# A nanobody interface with a Brachyspira FkbM family methyltransferase

The starting design was a 119-residue nanobody (VHH) that sat with all three of its complementarity-determining regions (CDRs) against an FkbM family methyltransferase from Brachyspira.

Target sequence: MNYIKNINQVKNKNIIDAGGYIGDSAIVFSDYTDKNIYSFEPFLQNYNLMLKTVELNKKNNIIPVNMALGNENKEISIYSNSDTANSGLSVETKQSDINSFENKVKMVTLDSYVKENNIEVGLIKTDLEGFEQSFLKGALETIKEQKPVLIISIYHNYSDFFEIKPMIENLNLGYKFRIIKNRLNKVISETKLLAEIY

Starting nanobody: QVQLVESGGGLVQPGGSLRLSCAASGSIDSIALMGWYRQAPGEQRESVASMNKYGDADYADSVKGRFTISRDNAKNTVALQMNSLKPEDTAVYYCHAFAIISGRLYSYWGQGTQVTVSS

This is the structural model for those sequences.
């Protein structure tokens, strides 16, 4: 988090955690705001574990939301290979395995959620396992109007790096881009795009 | 200022049934998860059953097939139907809720209700 130049400007604004999983990253981000963290997790077992994680860490400004974030408001089917805890919003919208478990989840755009709940957004963090472009299409008005710090995972899909940066850049808001890379044995899948206005 | 009020405990013979009820009162935006824990003398408090606001239930292995949790979101109530009761189900049963109040998440506990299963 020391790599964010404008982290102090986040303190009085909310954080959007797209891909909350069991709440482990939301715990880290909770120290950077006096407001709330809205942590979106479509998988029910991960969402229920997130509630317990928040209690155990005494971070009551983390608000778990059992919804998917995407490009339109609709009900979707998400699939997993088990009904136990899985990685974050890493979901396929199509069945990929005969033994996959189907779960119906409400998908919303970030723009509609933010408007309906009057949320002032200082930082958006994503880890959506390939759903980043769909999410961003539903978040463009929030980004345009509120100009939050953006931390976007760009792994598994090399074209995401080349397509996501122009999506934000073409808004002409003055965003500057940096790449943050995990040096361990991971490659593009642990690479993050950091976008800030400074 | 949220209060959880339990009812329905008591003495019952093995194989009998009881129904616990819990109502949450106060100014609450929503209840994310509501359920039941129990504590026998000299033991740690353990989860029994819980239900989120979407109707999904989770049960301890020791009560699966015997206990059924239900929830009324409009009344902020949860109930636990306990069938085929065994002496090892003897405990104080506590209602628990994760509640959102003024945009923040809080955990609340009831006072507990005694359930005793003995011949």
């Amino acid at each position: 988090m020391n790599y964010i130049k404008n982290i102090n400007q986040v303190k009085n604004k909310n954080i959007i955690d797209a891909g909350g999983y069991i709440g482990d990253s939301a715990i880290v981000f909770s120290d950077y705001t006096d407001k709330n963290i809205y942590s979106f997790e479509p998988f029910l077992q991960n969402y229920n574990l997130m509630l317990k994680t928040v209690e155990l860490n005494k971070k009551n400004n983390i608000i778990p939301v059992n919804m998917a974030l995407g490009n339109e408001n609709k009900e979707i089917s998400i699939y997993s290979n088990s009904d136990t805890a899985n990685s974050g919003l890493s979901v396929e919208t199509k069945q990929s395995d005969i033994n996959s478990f189907e779960n119906k989840v409400k998908m919303v755009t970030l723009d509609s959620y933010v408007k309906e709940n009057n949320i002032e957004v200082g930082l958006i963090k994503t880890d959506l396992e390939g759903f980043e472009q769909s999410f961003l299409k539903g978040a463009l008005e929030t980004i345009k109007e509120q100009k939050p710090v953006l931390i976007i995972s760009i792994y598994h899909n090399y074209s995401d790096f080349f397509e996501i940066k122009p999506m934000i850049e073409n808004l002409n808001l003055g965003y500057k881009f940096r790449i943050i890379k995990n040096r361990l044995n991971k490659v593009i899948s642990e690479t993050k795009l950091l976008a800030e206005i400074y | 200022q949220v209060q959880l009020v339990e009812s329905g405990g008591g003495l019952v013979q093995p194989g009998g049934s009881l129904r616990l009820s819990c109502a949450a009162s106060g100014s609450i935006d929503s209840i994310a998860l509501m359920g039941w824990y129990r504590q026998a003398p000299g033991e740690q408090r353990e989860s029994v059953a819980s239900m989120n606001k979407y109707g999904d239930a989770d049960y301890a292995d020791s009560v699966k097939g015997r206990f059924t949790i239900s929830r009324d979101n409009a009344k902020n109530t949860v109930a636990l139907q306990m069938n085929s009761l065994k002496p090892e189900d003897t405990a104080v049963y506590y209602c628990h809720a994760f509640a959102i109040i003024s945009g923040r998440l809080y955990s609340y506990w009831g006072q507990g209700t005694q359930v005793t299963v003995s011949s």

Residues are numbered sequentially along each chain, without an antibody numbering scheme. In CDR1, A32 and L33 rested on L51 of a target helix, while in CDR2, Y54 met target N66 and D56 met target L44. CDR3 lay along the same helix, with F98 against target L51, K52 and E55, L105 against target L51 and V54, and S107 hydrogen-bonded to target E55. Binder G103, R104 and L105 added hydrogen bonds around target D34, N36 and N60.

Each mutant was compared with the parent sequence, meaning the best design up to that point. All structures and outcomes were computed, so each verdict reflects a prediction about the interface and not an experiment.

## CDR2 and CDR3 along the target helix

The D58L mutation replaced a CDR2 aspartate that had no stable contact with the target. It was predicted to boost binding greatly and was carried forward. The leucine lay against target L44 and Q45. Elsewhere, binder L33 and S50 gained a contact and a hydrogen bond, respectively, with target N48, and binder L105 reached target P64. A medium-sized aliphatic side chain probably suited the nonpolar surface of L44 and helped the neighbouring residues settle.

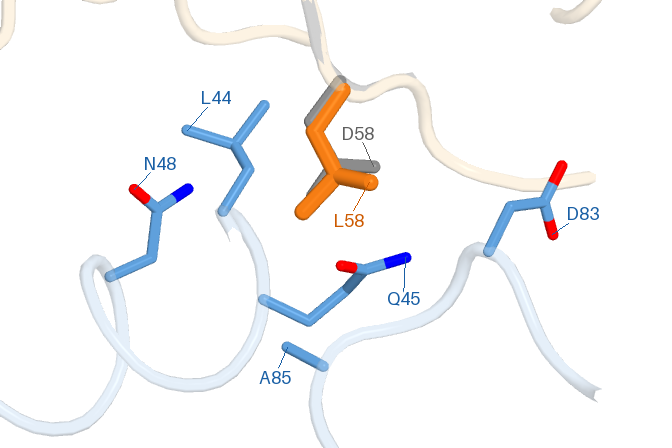
D58L near target L44, Q45, N48, D83 and A85, with the old binder laid onto the new pose, the old side chain gray, the new one orange and target residues blue. Here and below, any dashes link polar atoms that lie close in one sampled model; the text counts only contacts that most of the models share.

The next mutant combined A57T in CDR2 with S107Q in CDR3. The alanine had only grazed target L44, whereas the serine had touched and hydrogen-bonded to target E55. Together the mutations were expected to hurt severely, and neither was kept. The nanobody could no longer be placed reliably. Glutamine may have been too long to reproduce the serine's bond, but this mutant alone could not separate the two changes.

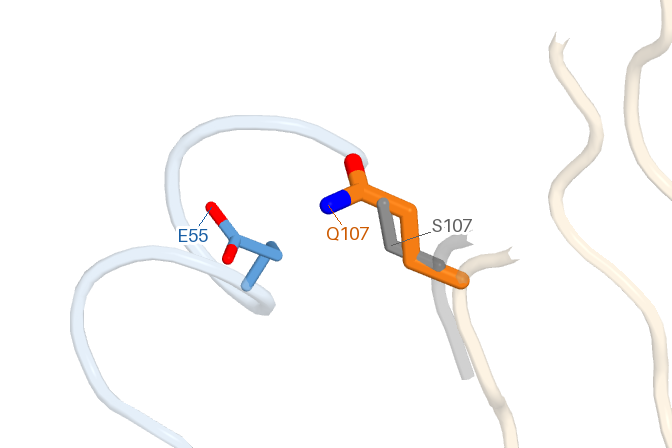
S107Q beside target E55.

F98Y added a hydroxyl to the CDR3 ring that, in the parent sequence, lay against target L51 and E55. This was expected to help, and the mutant became the parent sequence. Tyrosine preserved the ring contacts and formed a hydrogen bond to E55, although binder L105 lost touch with target P64. The gain plausibly came from giving the carboxylate a donor while keeping the leucine covered.

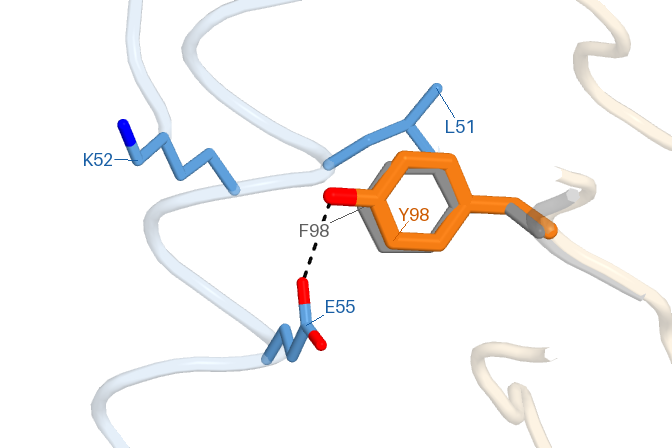
F98Y with target L51, K52 and E55.

N52L and Y98L were then made together. In CDR2, N52 had contacted target L44 and hydrogen-bonded to target N66, while binder Y98 had spanned target L51 and E55. The prediction was for sharply diminished binding, so the parent sequence stood. No dependable pose emerged. Both leucines removed hydrogen-bonding groups, and either loss could have been responsible.

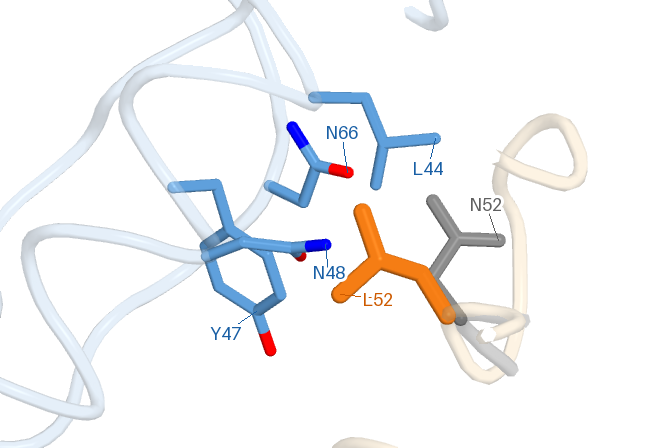
N52L, laid onto the earlier design's pose, among target L44, Y47, N48 and N66.

## CDR1 and the edges of the site

In CDR1, I28T altered an isoleucine that made no persistent contact with the target. The mutation was predicted to diminish binding greatly and was dropped. The mutant's position on the target was uncertain, and the contacts offered no explanation. The isoleucine may have supported the loop's own conformation.

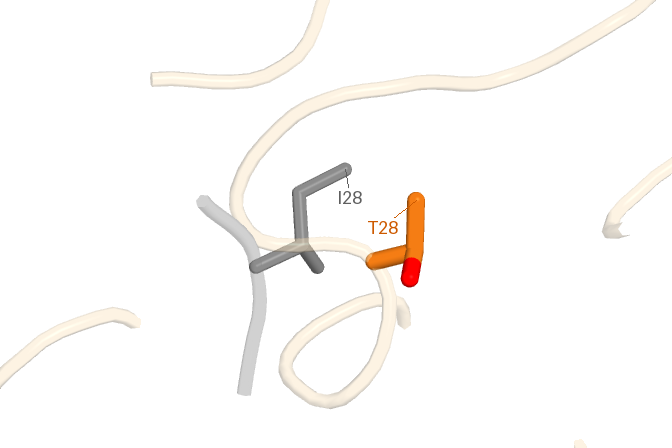
I28T laid onto the earlier design's pose, with no target residue near enough to be drawn.

Another mutant paired Y54W in CDR2 with G103L in CDR3. By this stage the tyrosine rested on target M67 and K106, and the glycine backbone was hydrogen-bonded to target N36. The pair was predicted to boost binding, and both mutations entered the parent sequence. Each new residue kept its predecessor's partners. Binder L105 regained target P64, while binder L58 lost a contact with target A85 and binder R104 lost its bond to the backbone of target D34. The larger indole may have covered the methionine and lysine chains more fully, but neither mutation was tested alone, so neither could be given the credit.

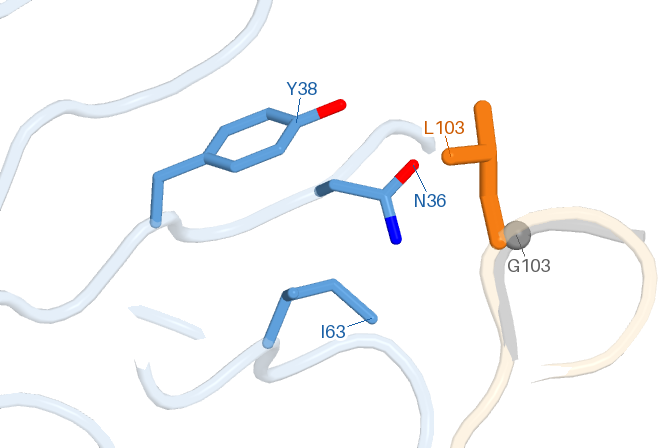
G103L near target N36, Y38 and I63.

## Around target E55, L44 and I63

S107H put an imidazole ring in place of the small CDR3 side chain that hydrogen-bonded to target E55. It was expected to hurt badly, and serine was retained. Histidine still touched E55 but made no hydrogen bond, the nanobody shifted, and binder L105 no longer nestled against target N60. The position appeared to need a donor small enough to reach E55 without displacing the loop.

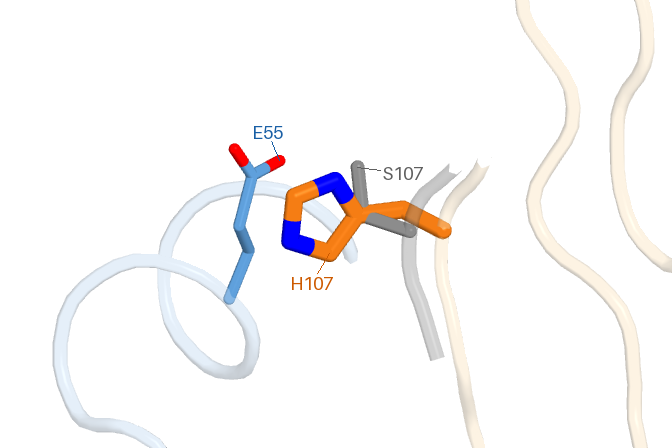
S107H beside target E55.

The CDR2 aspartate changed in D56L had been only marginally in contact with target L44 and K104. Predicted binding diminished steeply, and the mutation was discarded. The leucine did settle against L44, so the contacts did not account for the loss. Aspartate may have favored the local turn, or a largely exposed site may have preferred a polar group.

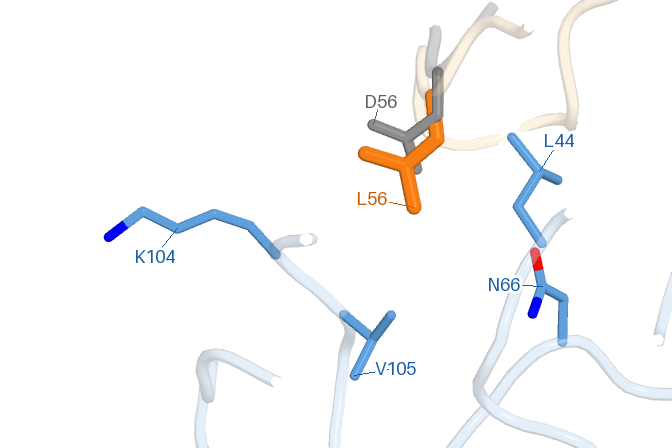
D56L with target L44, N66, K104 and V105.

I100Y exchanged a CDR3 isoleucine, which lay against I63 on a target strand, for tyrosine. The exchange was expected to hurt greatly and was not adopted. No trustworthy arrangement of the complex was obtained. A long ring with a polar tip was probably a poor substitute in a compact aliphatic contact.

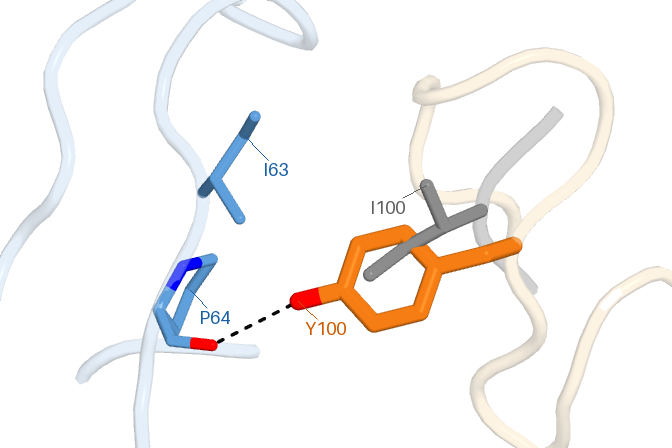
I100Y near target I63 and P64.

## CDR2 against target N66

N52I and W54V changed CDR2 at two points. The asparagine had bridged target L44 and N66, hydrogen-bonding to the latter, and the tryptophan had covered target M67 and K106. This combination was predicted to diminish binding markedly, leaving the parent sequence in place. Isoleucine contacted target L44, Y47 and N66 without the hydrogen bond, and valine found no lasting partner. The pose also moved, and binder L33 parted from target N48. The missing bond, the missing aromatic surface or both may have caused the decline.

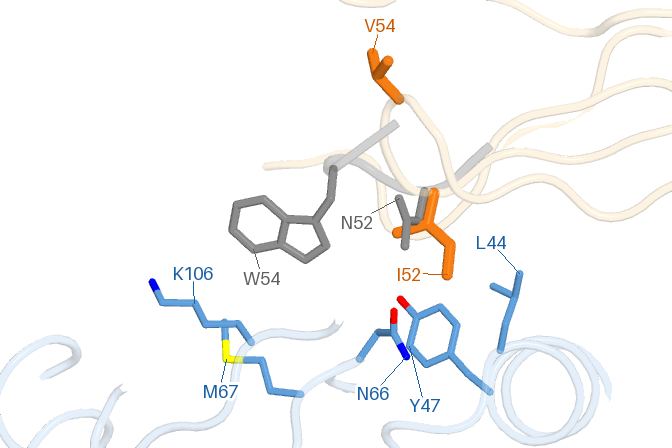
N52I and W54V with target L44, Y47, N66, M67 and K106.

The single mutation N52Y replaced the same asparagine between target L44 and N66. It was expected to hurt substantially and was set aside. The mutant had no well-defined placement. Leucine, isoleucine and tyrosine had all appeared here in poorly ranked mutants, suggesting a need for a small polar side chain, although only tyrosine was examined in isolation.

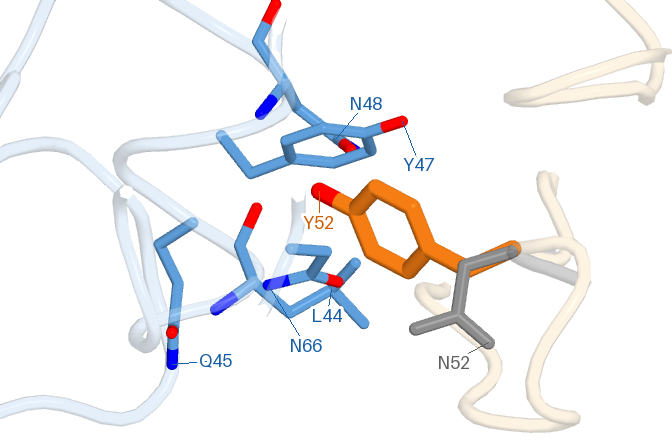
N52Y, laid onto the earlier design's pose, among target L44, Q45, Y47, N48 and N66.

## The helical face from target L44 to L51

L58N introduced an amide of similar size where the binder's leucine lay across target L44, Q45 and N48. Binding was predicted to diminish greatly, so leucine stayed. Asparagine hydrogen-bonded to Q45 but gave up the packing, which was apparently worth more than the new bond.

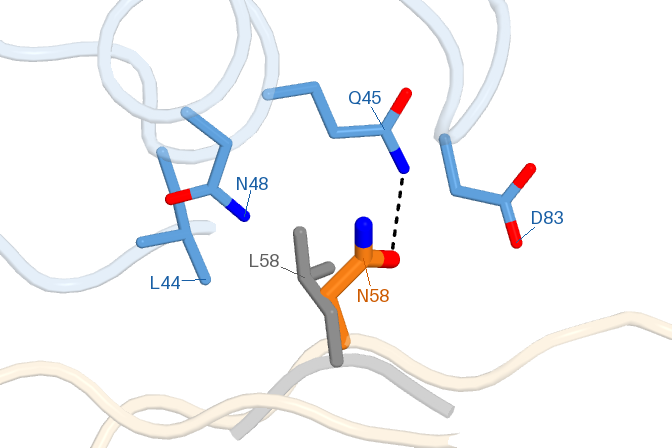
L58N with target L44, Q45, N48 and D83.

A57T was next made alone, at the CDR2 alanine that skimmed target L44. It was expected neither to help nor to hurt, and the parent sequence was unchanged. Threonine touched L44 just as lightly. This tolerance pointed to S107Q as the likely cause of the earlier double mutant's decline, although the parent sequence had changed in between.

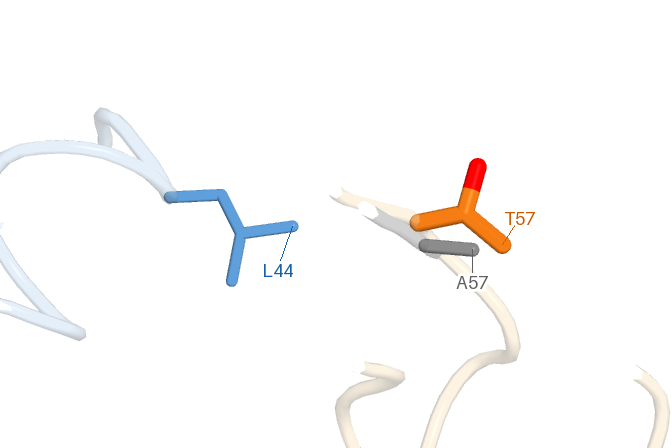
A57T beside target L44.

L58D restored the starting aspartate in place of the leucine covering target L44, Q45 and N48. The reversion was expected to hurt and was not kept. Aspartate now touched L44 and hydrogen-bonded to Q45 and N48, yet polar bonds again seemed unable to replace a nonpolar fit. Its additional contacts may explain why it lost less than asparagine had.

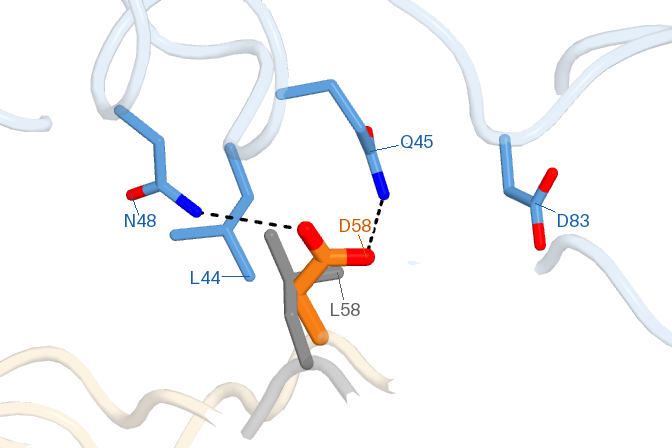
L58D with target L44, Q45, N48 and D83.

With L58Y, an aromatic ring replaced that leucine on target L44, Q45 and N48. The mutation was predicted to diminish binding by a wide margin, and leucine again remained. Tyrosine made only glancing contact with L44 and N48, and binder L33 lost target N48. Shape therefore seemed to matter as well as hydrophobicity, with the ring probably too bulky to sit as leucine did.

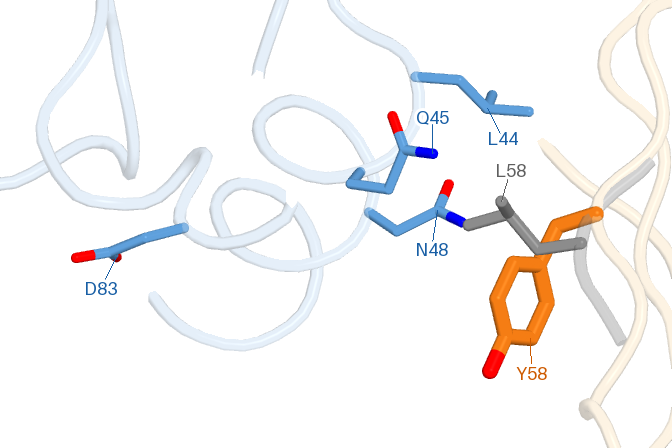
L58Y with target L44, Q45, N48 and D83.

A32V enlarged a CDR1 alanine whose backbone hydrogen-bonded to target Y47. Predicted binding was essentially unchanged, and alanine was retained. Valine brushed target Y47 and L51, and the hydrogen bond was no longer seen. Either that bond contributed little or the light contacts offset its loss.

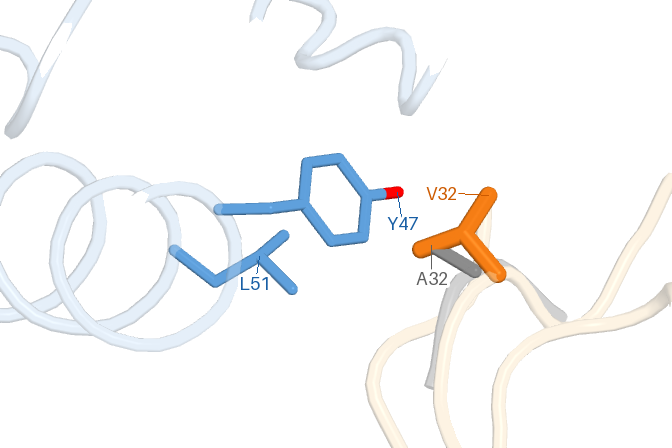
A32V near target Y47 and L51.

## The interface as a whole

The best design carried Y54W, D58L, F98Y and G103L. It was predicted to bind far better than the starting nanobody, and its interface was modelled with confidence.

Final nanobody: QVQLVESGGGLVQPGGSLRLSCAASGSIDSIALMGWYRQAPGEQRESVASMNKWGDALYADSVKGRFTISRDNAKNTVALQMNSLKPEDTAVYYCHAYAIISLRLYSYWGQGTQVTVSS

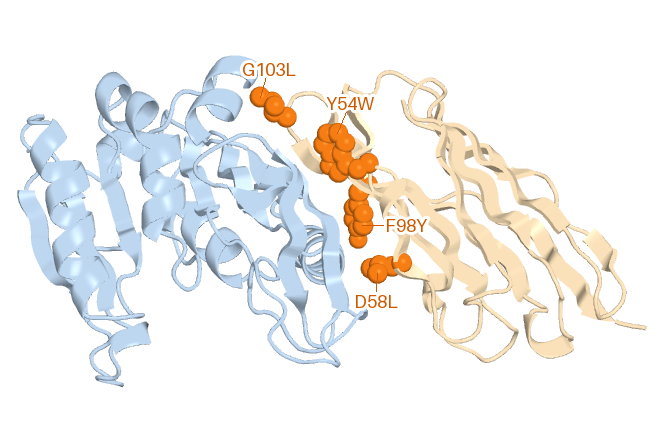
The whole final complex, with the target pale blue, the binder pale orange and the side chains that differ from the start shown as orange spheres.

The predictions favored a binder that fitted closely along the target's helical face from L44 to E55. At one end, binder position 58 was best served by leucine against target L44, Q45 and N48. At the other, target E55 favored hydroxyl donors, supplied by tyrosine at binder position 98 and the small serine at 107. Beside the helix, the preferred binder residues were a compact, polar N52 for target N66 and an aliphatic I100 for target I63. Binder W54, over target M67 and K106, and L103, by target N36, were supported only as a pair. Binder L33, S50, R104 and L105 also formed part of the interface, as did a salt bridge from framework K64 to target D83, but none of these was varied.

The predictions argued against polar or aromatic replacements at binder position 58 and against bulkier side chains at 52, 100 and 107. They also favored keeping binder I28 and D56, where substitution was costly even though the original residues had little or no contact with the target.